Interviewer: The binder covers a largely helical, hydrophobic surface, edged with charged residues, on a BLUF domain-containing protein from Acetobacteraceae.

The target is: MKSIEWTPKDGSDAGKCFVISRMSAFTADHWARHVVRALARAGANTPREALQSGIVGLSGQSMALFGHMSDEDCDKAFSGLLDCVKIRRDPHNQAIDPAPLIEADISDPNTLPALRAEAFRLNVDFFKAAIYQIYPLIAILRETQPEDAAPPAA

The starting 66-residue minibinder is: SDESREDILAVGRELILDVAEETGIPPEDAEELFERVAKESEGSSPDTLMLIMFAPPVKLYAYAQQ

Backbone model:
């Protein structure tokens, strides 16, 4: 399946017909590599104390990792998901291809996170395949970088 | 489904468990990590939550290599 139709059921965008597509293999590979690398950059150090607590000590590190992503890296990830989304402004006429979104197509701010989540869900199998190849390499490479810097404002 | 949080959590859980299996980490430990991240991420929007769910696999690979 290459695309799904998704319609919000409530809010000021209710009834609109969005078309959410799977990424190409190239796009999904680039997206997954970007996200994993952004997360690796954001969390270059894992404190040794967290590792001493076993696996459950890593939960707070996962949340901190997201908090350390740059705005640019987050925006790129979010725009990549939204790029999967088009709209049928006249869904009764299936001969018309879905059109790119414009700002006027979305009135409810809750529609944007929902659309991104649907795009993610539709593409997650591609992301998993790409990530499986990347995680081991990034973890190995990252482990040699972070401990040395010490640029604190002191 | 229109319960995006539940769908994203299911994906995140699957990613964590898949990595745990590959790295030899007990599934009960991986499940506990998932539950803590899910609880700590309460209130996050769905799009933010999906980025958060990508982080534990990075940490599991680093943990498994120590």
């Amino acid at each position: 399946m290459k695309s799904i139709e998704w319609t919000p059921k409530d809010g000021s965008d209710a009834g609109k017909c969005f078309v959410i597509s799977r990424m190409s293999a190239f796009t999904a590979d680039h997206w997954a590599r970007h996200v994993v690398r952004a997360l690796a950059r954001a969390g270059a150090n894992t404190p040794r104390e967290a590792l001493q607590s076993g696996i459950v000590g890593l939960s707070g590190q996962s949340m901190a990792l997201f908090g350390h992503m740059s705005d640019e890296d987050c925006d790129k990830a979010f725009s990549g998901l939204l790029d999967c989304v088009k709209i049928r402004r006249d869904p009764h006429n299936q001969a018309i291809d879905p059109a790119p979104l414009i700002e006027a197509d979305i009135s409810d701010p809750n529609t944007l996170p929902a659309l991104r989540a649907e795009a993610f869900r539709l593409n997650v199998d591609f992301f998993k395949a790409a990530i499986y190849q990347i995680y081991p390499l990034i973890a190995i490479l990252r482990e040699t970088q972070p401990e040395d810097a010490a640029p604190p404002a002191a | 489904s229109d319960e995006s949080r539940e769908d994203i959590l299911a994906v995140g859980r699957e990613l964590i468990l898949d990595v745990a299996e590959e790295t030899g980490i007990p599934p009960e430990d991986a499940e506990e990590l998932f539950e803590r991240v899910a609880k700590e991420s309460e209130g996050s929007s769905p799009d933010t939550l999906m980025l958060i769910m990508f982080a534990p696999p990075v940490k599991l690979y680093a943990y498994a290599q120590q």

How do they meet?

Designer: The binder's third helix lies along that surface, flanked by the other two. Structures and binding changes alike are computed predictions, not laboratory measurements. I call binder residues positions, and keep names like F120 for the target.

Interviewer: Is F to M at position 54, with Q to N at position 65, harmful or helpful?

Designer: Very helpful, by prediction, and it becomes the running best. Methionine keeps W31, V35 and F120 and reaches F127, giving up I131 and a backbone hydrogen bond to Y135. Its flexibility may suit this aromatic pocket. Position 65 loses only faint contacts, but neither mutation is isolated.

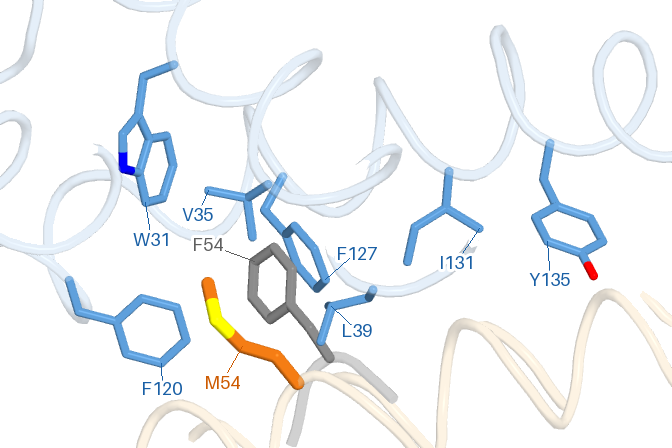
F to M at position 54 near W31, F120 and F127, with the old side chain gray, the new orange and target residues blue. In every panel, a dashed line is a polar contact in that particular model; a bond that most other predictions lack is treated as absent in the text.

Interviewer: Would L to A at position 15, with D to E at position 47, hurt the binder's grip?

Designer: Yes, predicted binding weakens sharply, with no reliable placement. Leucine covers V124, F127 and K128, while aspartate pairs with R116. Shortening the first or lengthening the second could be responsible.

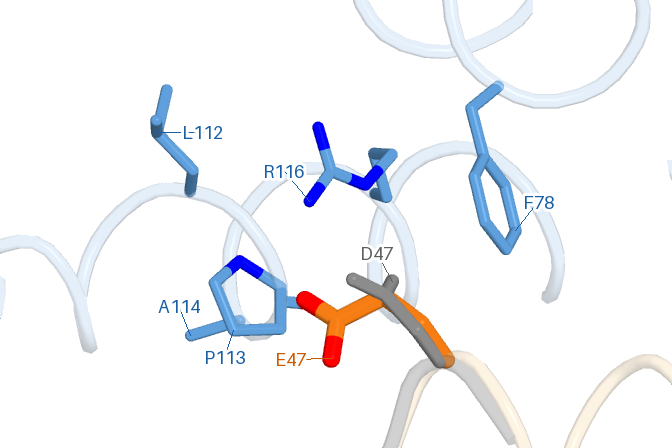
D to E at position 47, overlaid on the earlier pose near F78, P113 and R116.

Interviewer: With V to T at position 11, E to D at position 22 and K to L at position 59, does it hold more tightly?

Designer: Seemingly yes, in the model, and all three carry forward. Threonine keeps F120 and V124 but loses R121; aspartate adds a hydrogen bond to Y132. Leucine lies against Q61, S62 and L65, plausibly suiting that uncharged patch better than lysine.

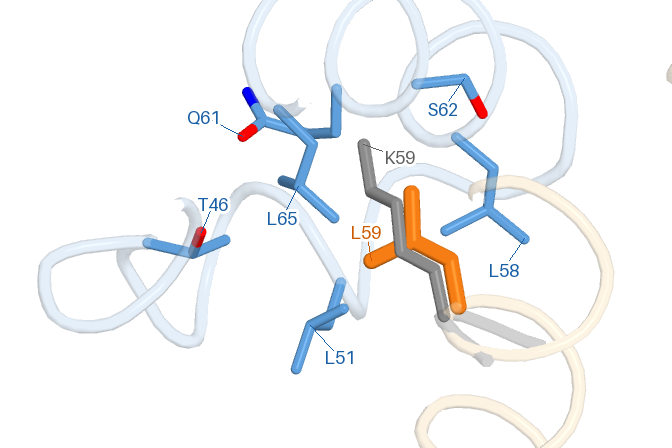
K to L at position 59 near Q61, S62 and L65.

Interviewer: Is T to I at position 48, with N to W at position 65, harmful or helpful?

Designer: Harmful, the prediction suggests. The positions still touch F66 and Y135 respectively, so their extra bulk finds no new partners. The contacts don't clearly explain the decline.

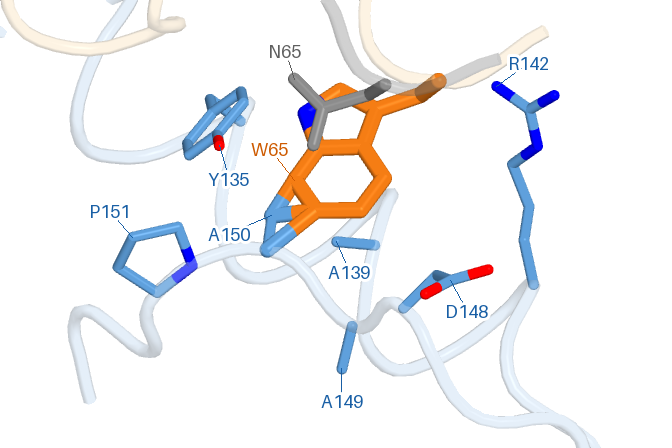
N to W at position 65 near Y135, with the old binder overlaid on the new pose.

Interviewer: Would L to A at position 15, with L to V at position 60, hurt its grip?

Designer: Yes, severely in the model, which finds no dependable arrangement. Position 60 only grazes I55 and L58 beforehand. Both mutants with alanine at position 15 fail, suggesting that this first-helix leucine is a hydrophobic anchor.

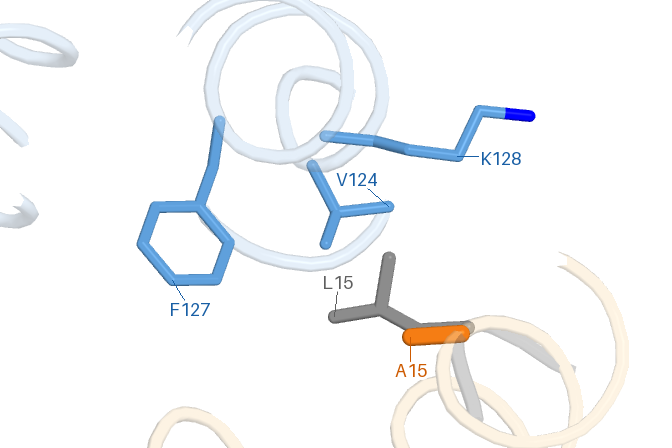
L to A at position 15, overlaid on the earlier pose near V124, F127 and K128.

Interviewer: Does I to M at position 52, with Q to R at position 66, tighten its hold?

Designer: Seemingly not; the predicted grip stays similar. Methionine keeps M63 but loses F66, and the terminal position 66 only skims the target either way.

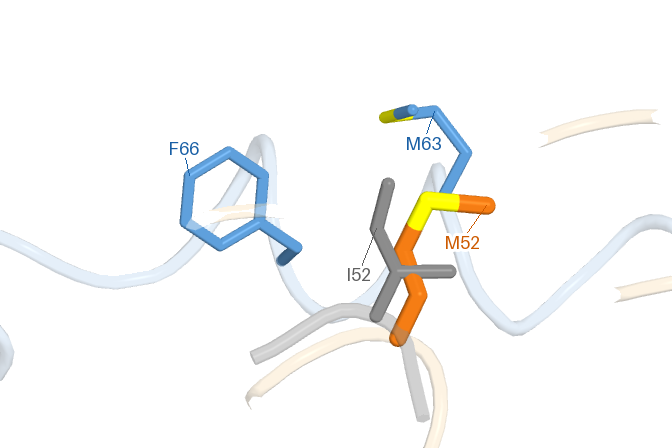
I to M at position 52 near M63 and F66.

Interviewer: Is R to A at position 36, with P to A at position 56, harmful or helpful?

Designer: Helpful, as computed, giving a new running best. Their respective contacts with S59 and S62 actually fade, so direct packing doesn't explain it. Replacing proline may steady the third helix.

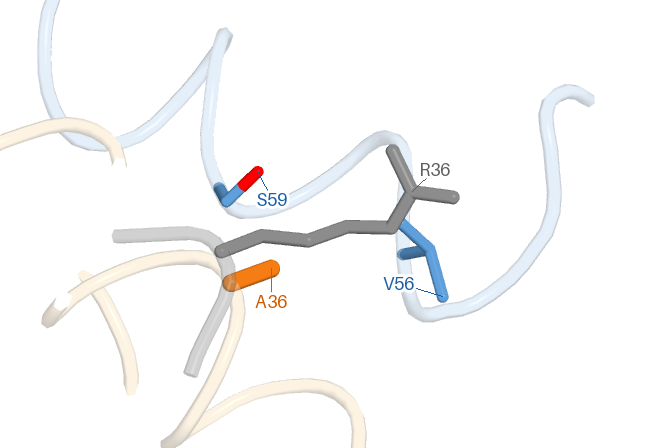
R to A at position 36 near V56 and S59.

Interviewer: Would L to F at position 33, with M to I at position 50, hurt its grip?

Designer: No, binding is expected to hold steady. Phenylalanine keeps I55, L58 and S59, and isoleucine keeps R116, A117 and F120. Both sites seem to tolerate these hydrophobic swaps.

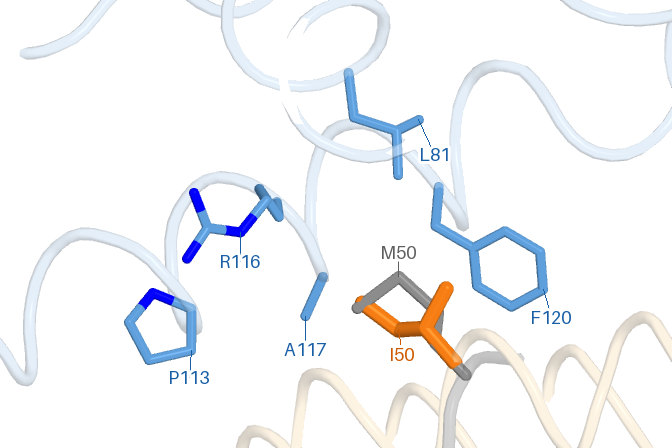
M to I at position 50 near R116, A117 and F120.

Interviewer: With E to G at position 32, M to K at position 50 and L to F at position 60, does it hold more tightly?

Designer: Seemingly not; the modelled grip loosens drastically, leaving its placement uncertain. Lysine would bring positive charge beside R116 and F120, while glycine would sacrifice contact with V56 and might destabilize the second helix. Phenylalanine's bulk near L58 could also contribute.

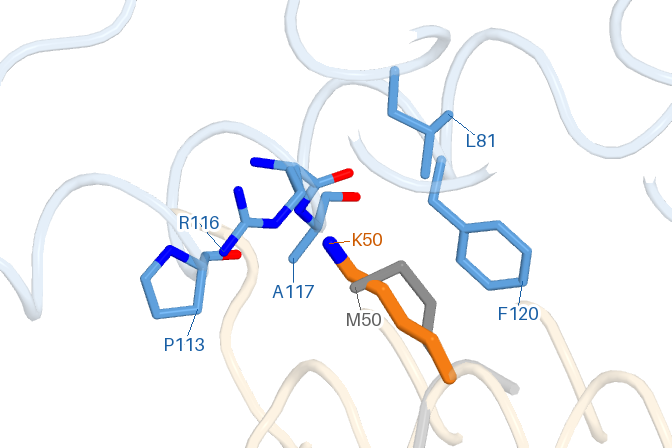
M to K at position 50, overlaid on the earlier pose near R116 and F120.

Interviewer: Is D to H at position 47, with M to F at position 50, harmful or helpful?

Designer: Very harmful, by prediction. Histidine loses the salt bridge to R116, and phenylalanine trades R116 and A117 for F78 and L81. Lost charge pairing and crowding are both plausible causes.

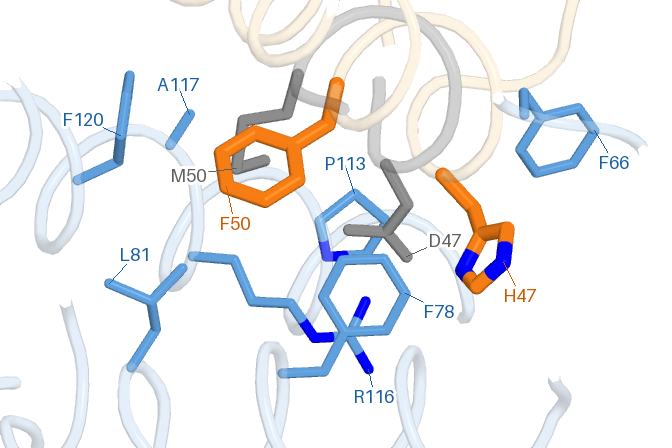
D to H at position 47 and M to F at position 50 near F78, R116 and F120.

Interviewer: Would S to A at position 4, with V to L at position 58, hurt its grip?

Designer: No, predicted binding improves, and both mutations stay. Alanine settles against A114, which serine only brushes. Leucine keeps I131 and exchanges F127 for L39 and I140, so its longer reach may fill this hydrophobic space better.

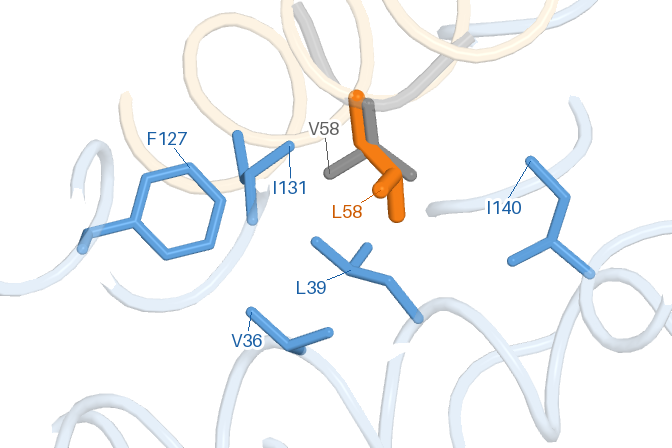
V to L at position 58 near L39, I131 and I140.

Interviewer: Does S to A at position 41, with A to Q at position 62, tighten its hold?

Designer: Seemingly not; computed binding is similar. Position 41 still just brushes M63. Glutamine keeps L51 and adds a hydrogen bond to Y135, perhaps merely replacing one with water.

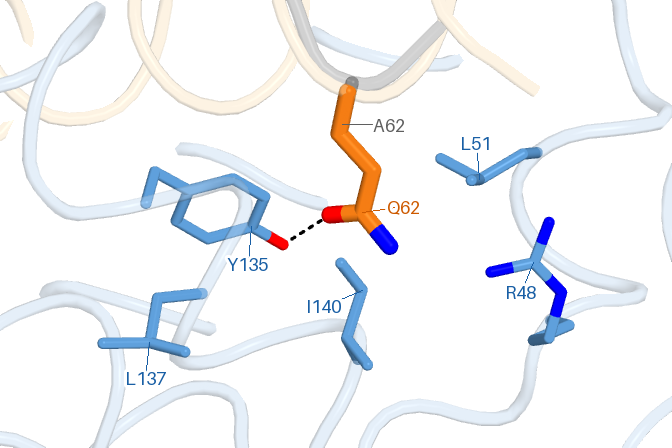
A to Q at position 62 near L51 and Y135.

Interviewer: Is K to E at position 39, with T to E at position 48, harmful or helpful?

Designer: Neither, the model suggests. Position 39 has no lasting target contact, and glutamate at position 48 still leans on F66, presumably through its carbon stem.

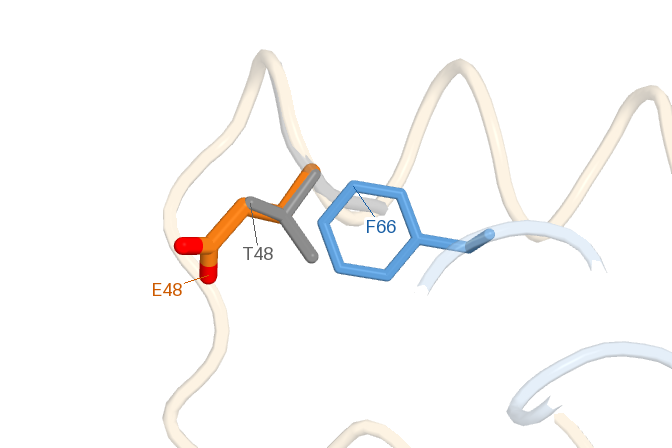
T to E at position 48 near F66.

Interviewer: Would A to L at position 55, with L to P at position 60, hurt its grip?

Designer: Yes, predicted binding weakens greatly. Position 55 leaves S62 and reaches L39 and F66, possibly wedging the surfaces apart. Proline still touches I55 but cannot donate a backbone hydrogen bond, so it may distort the third helix.

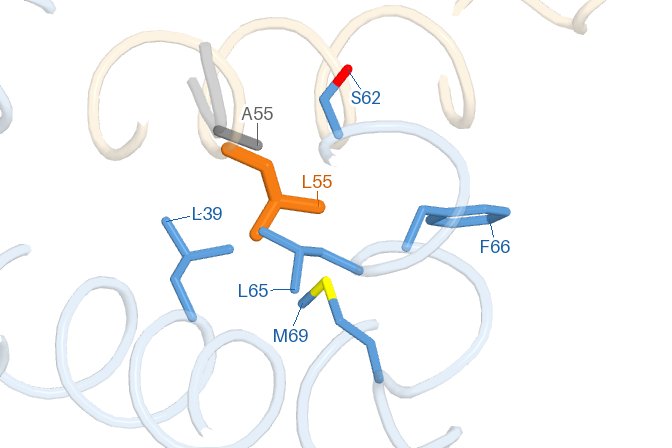
A to L at position 55 near L39, L65 and F66.

Interviewer: With D to K at position 18, L to F at position 51 and L to A at position 60, does it hold more tightly?

Designer: Seemingly not; the computed grip is far looser. Lysine forfeits a salt bridge with K128, and alanine nearly loses I55. Phenylalanine trades C74 for V35 and A77, perhaps overfilling leucine's pocket. Any of these could matter.

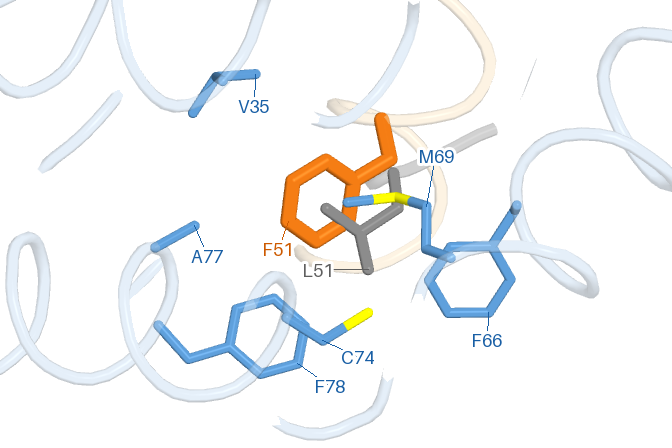
L to F at position 51 near F66, M69 and F78.

Interviewer: Is M to F at position 50, with Y to L at position 61, harmful or helpful?

Designer: Strongly harmful, as modelled. Position 61 exchanges I131 and Y132 for Y135. Phenylalanine again leaves R116 for F78, and its presence in two poor mutants suggests that a ring fits badly there.

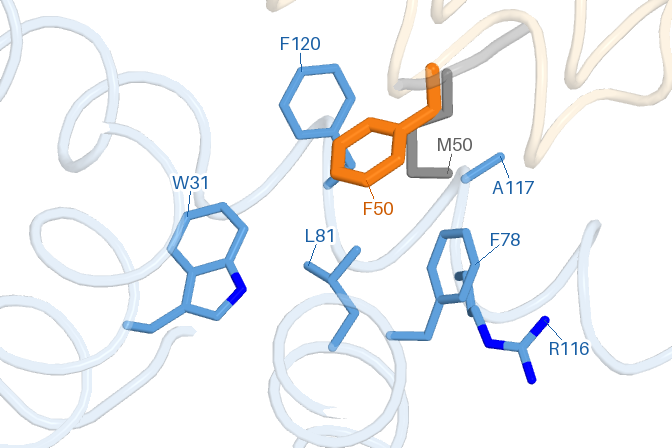
M to F at position 50 near F78, L81 and F120.

Interviewer: Would L to N at position 58, with A to K at position 62, hurt its grip?

Designer: Yes, a large loss is predicted, with no trustworthy bound structure. Asparagine would put a polar group among L39, I131 and I140, and lysine a charge beside L51. Both probably suit these oily surroundings poorly.

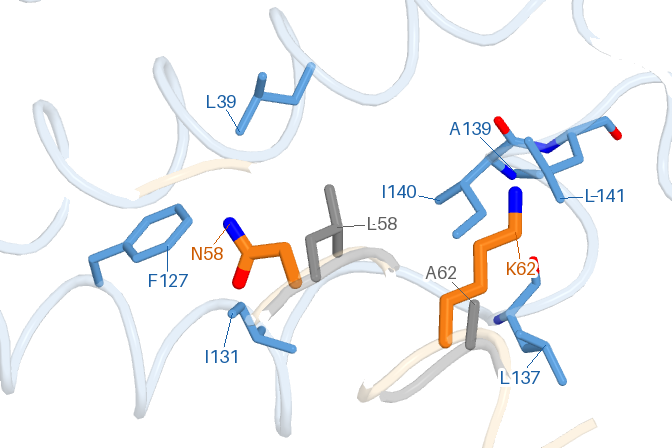
L to N at position 58 and A to K at position 62, overlaid on the earlier pose near L39, I131 and I140.

Interviewer: With D to M at position 47, M to Y at position 54 and Y to F at position 61, does it hold more tightly?

Designer: Seemingly not; predicted binding falls steeply, and no convincing complex emerges. Methionine cannot pair with R116's charge, tyrosine may crowd the W31 pocket, and position 61 loses its hydroxyl near Y132. Their effects can't be separated.

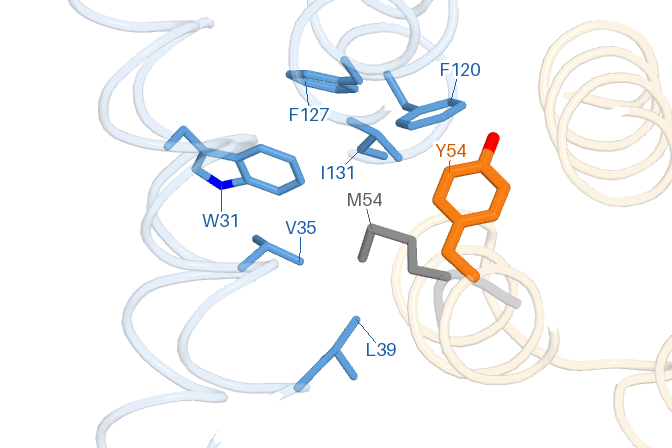
M to Y at position 54 near W31, F120 and F127.

Interviewer: Is D to E at position 47, with M to A at position 54, harmful or helpful?

Designer: Harmful, by prediction. Glutamate preserves aspartate's contacts, including the R116 salt bridge. Alanine retains only F127, losing W31, V35 and F120, so an underfilled pocket seems the likelier cause.

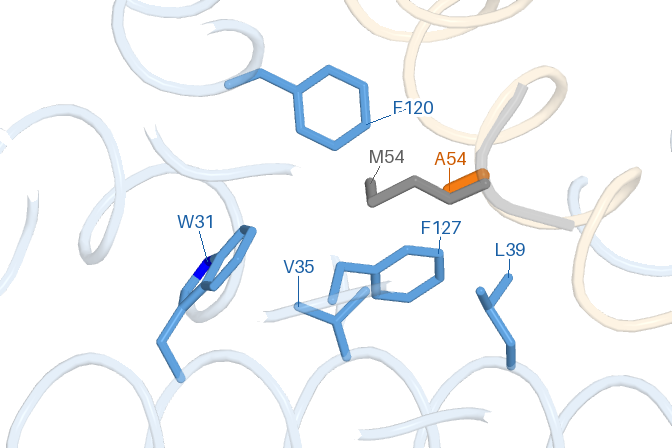
M to A at position 54 near W31, V35, F120 and F127.

Interviewer: Which design is best overall?

Designer: The running best that gains alanine at position 4 and leucine at position 58, on top of the retained mutations at positions 11, 22, 36, 54, 56, 59 and 65. Its predicted binding is far better than the starting design's.

Its sequence is: SDEAREDILATGRELILDVAEDTGIPPEDAEELFEAVAKESEGSSPDTLMLIMMAAPLLLYAYANQ

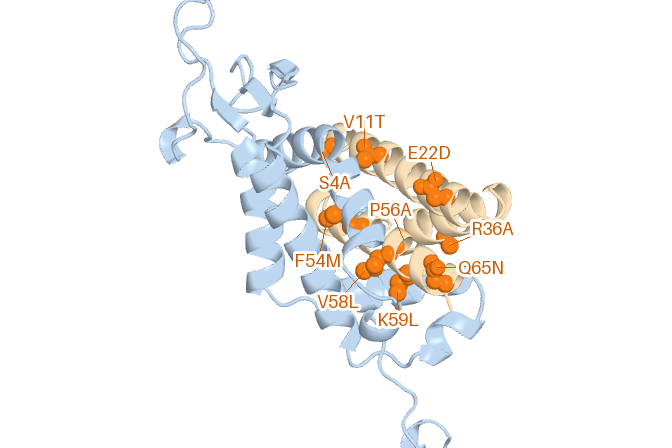
The final complex, with the target pale blue, the binder pale orange and side chains that differ from the start as orange spheres.

Interviewer: What does this target want from a binder?

Designer: The predictions favor a third helix with nonaromatic, hydrophobic side chains at its center: methionine or isoleucine at position 50, methionine at 54, leucines at 51, 58 and 59, and a small alanine at 55. Around these, they favor leucine at 15, tyrosine at 61, and acidic residues at 47, facing R116, and at 18 and 22, near K128.

They disfavor rings at positions 50, 51 and 54, shrinking 15 or 54 to alanine, polar groups at 50 or 58, and proline at 56 or 60. Because the mutations come in groups, each individual preference remains an inference.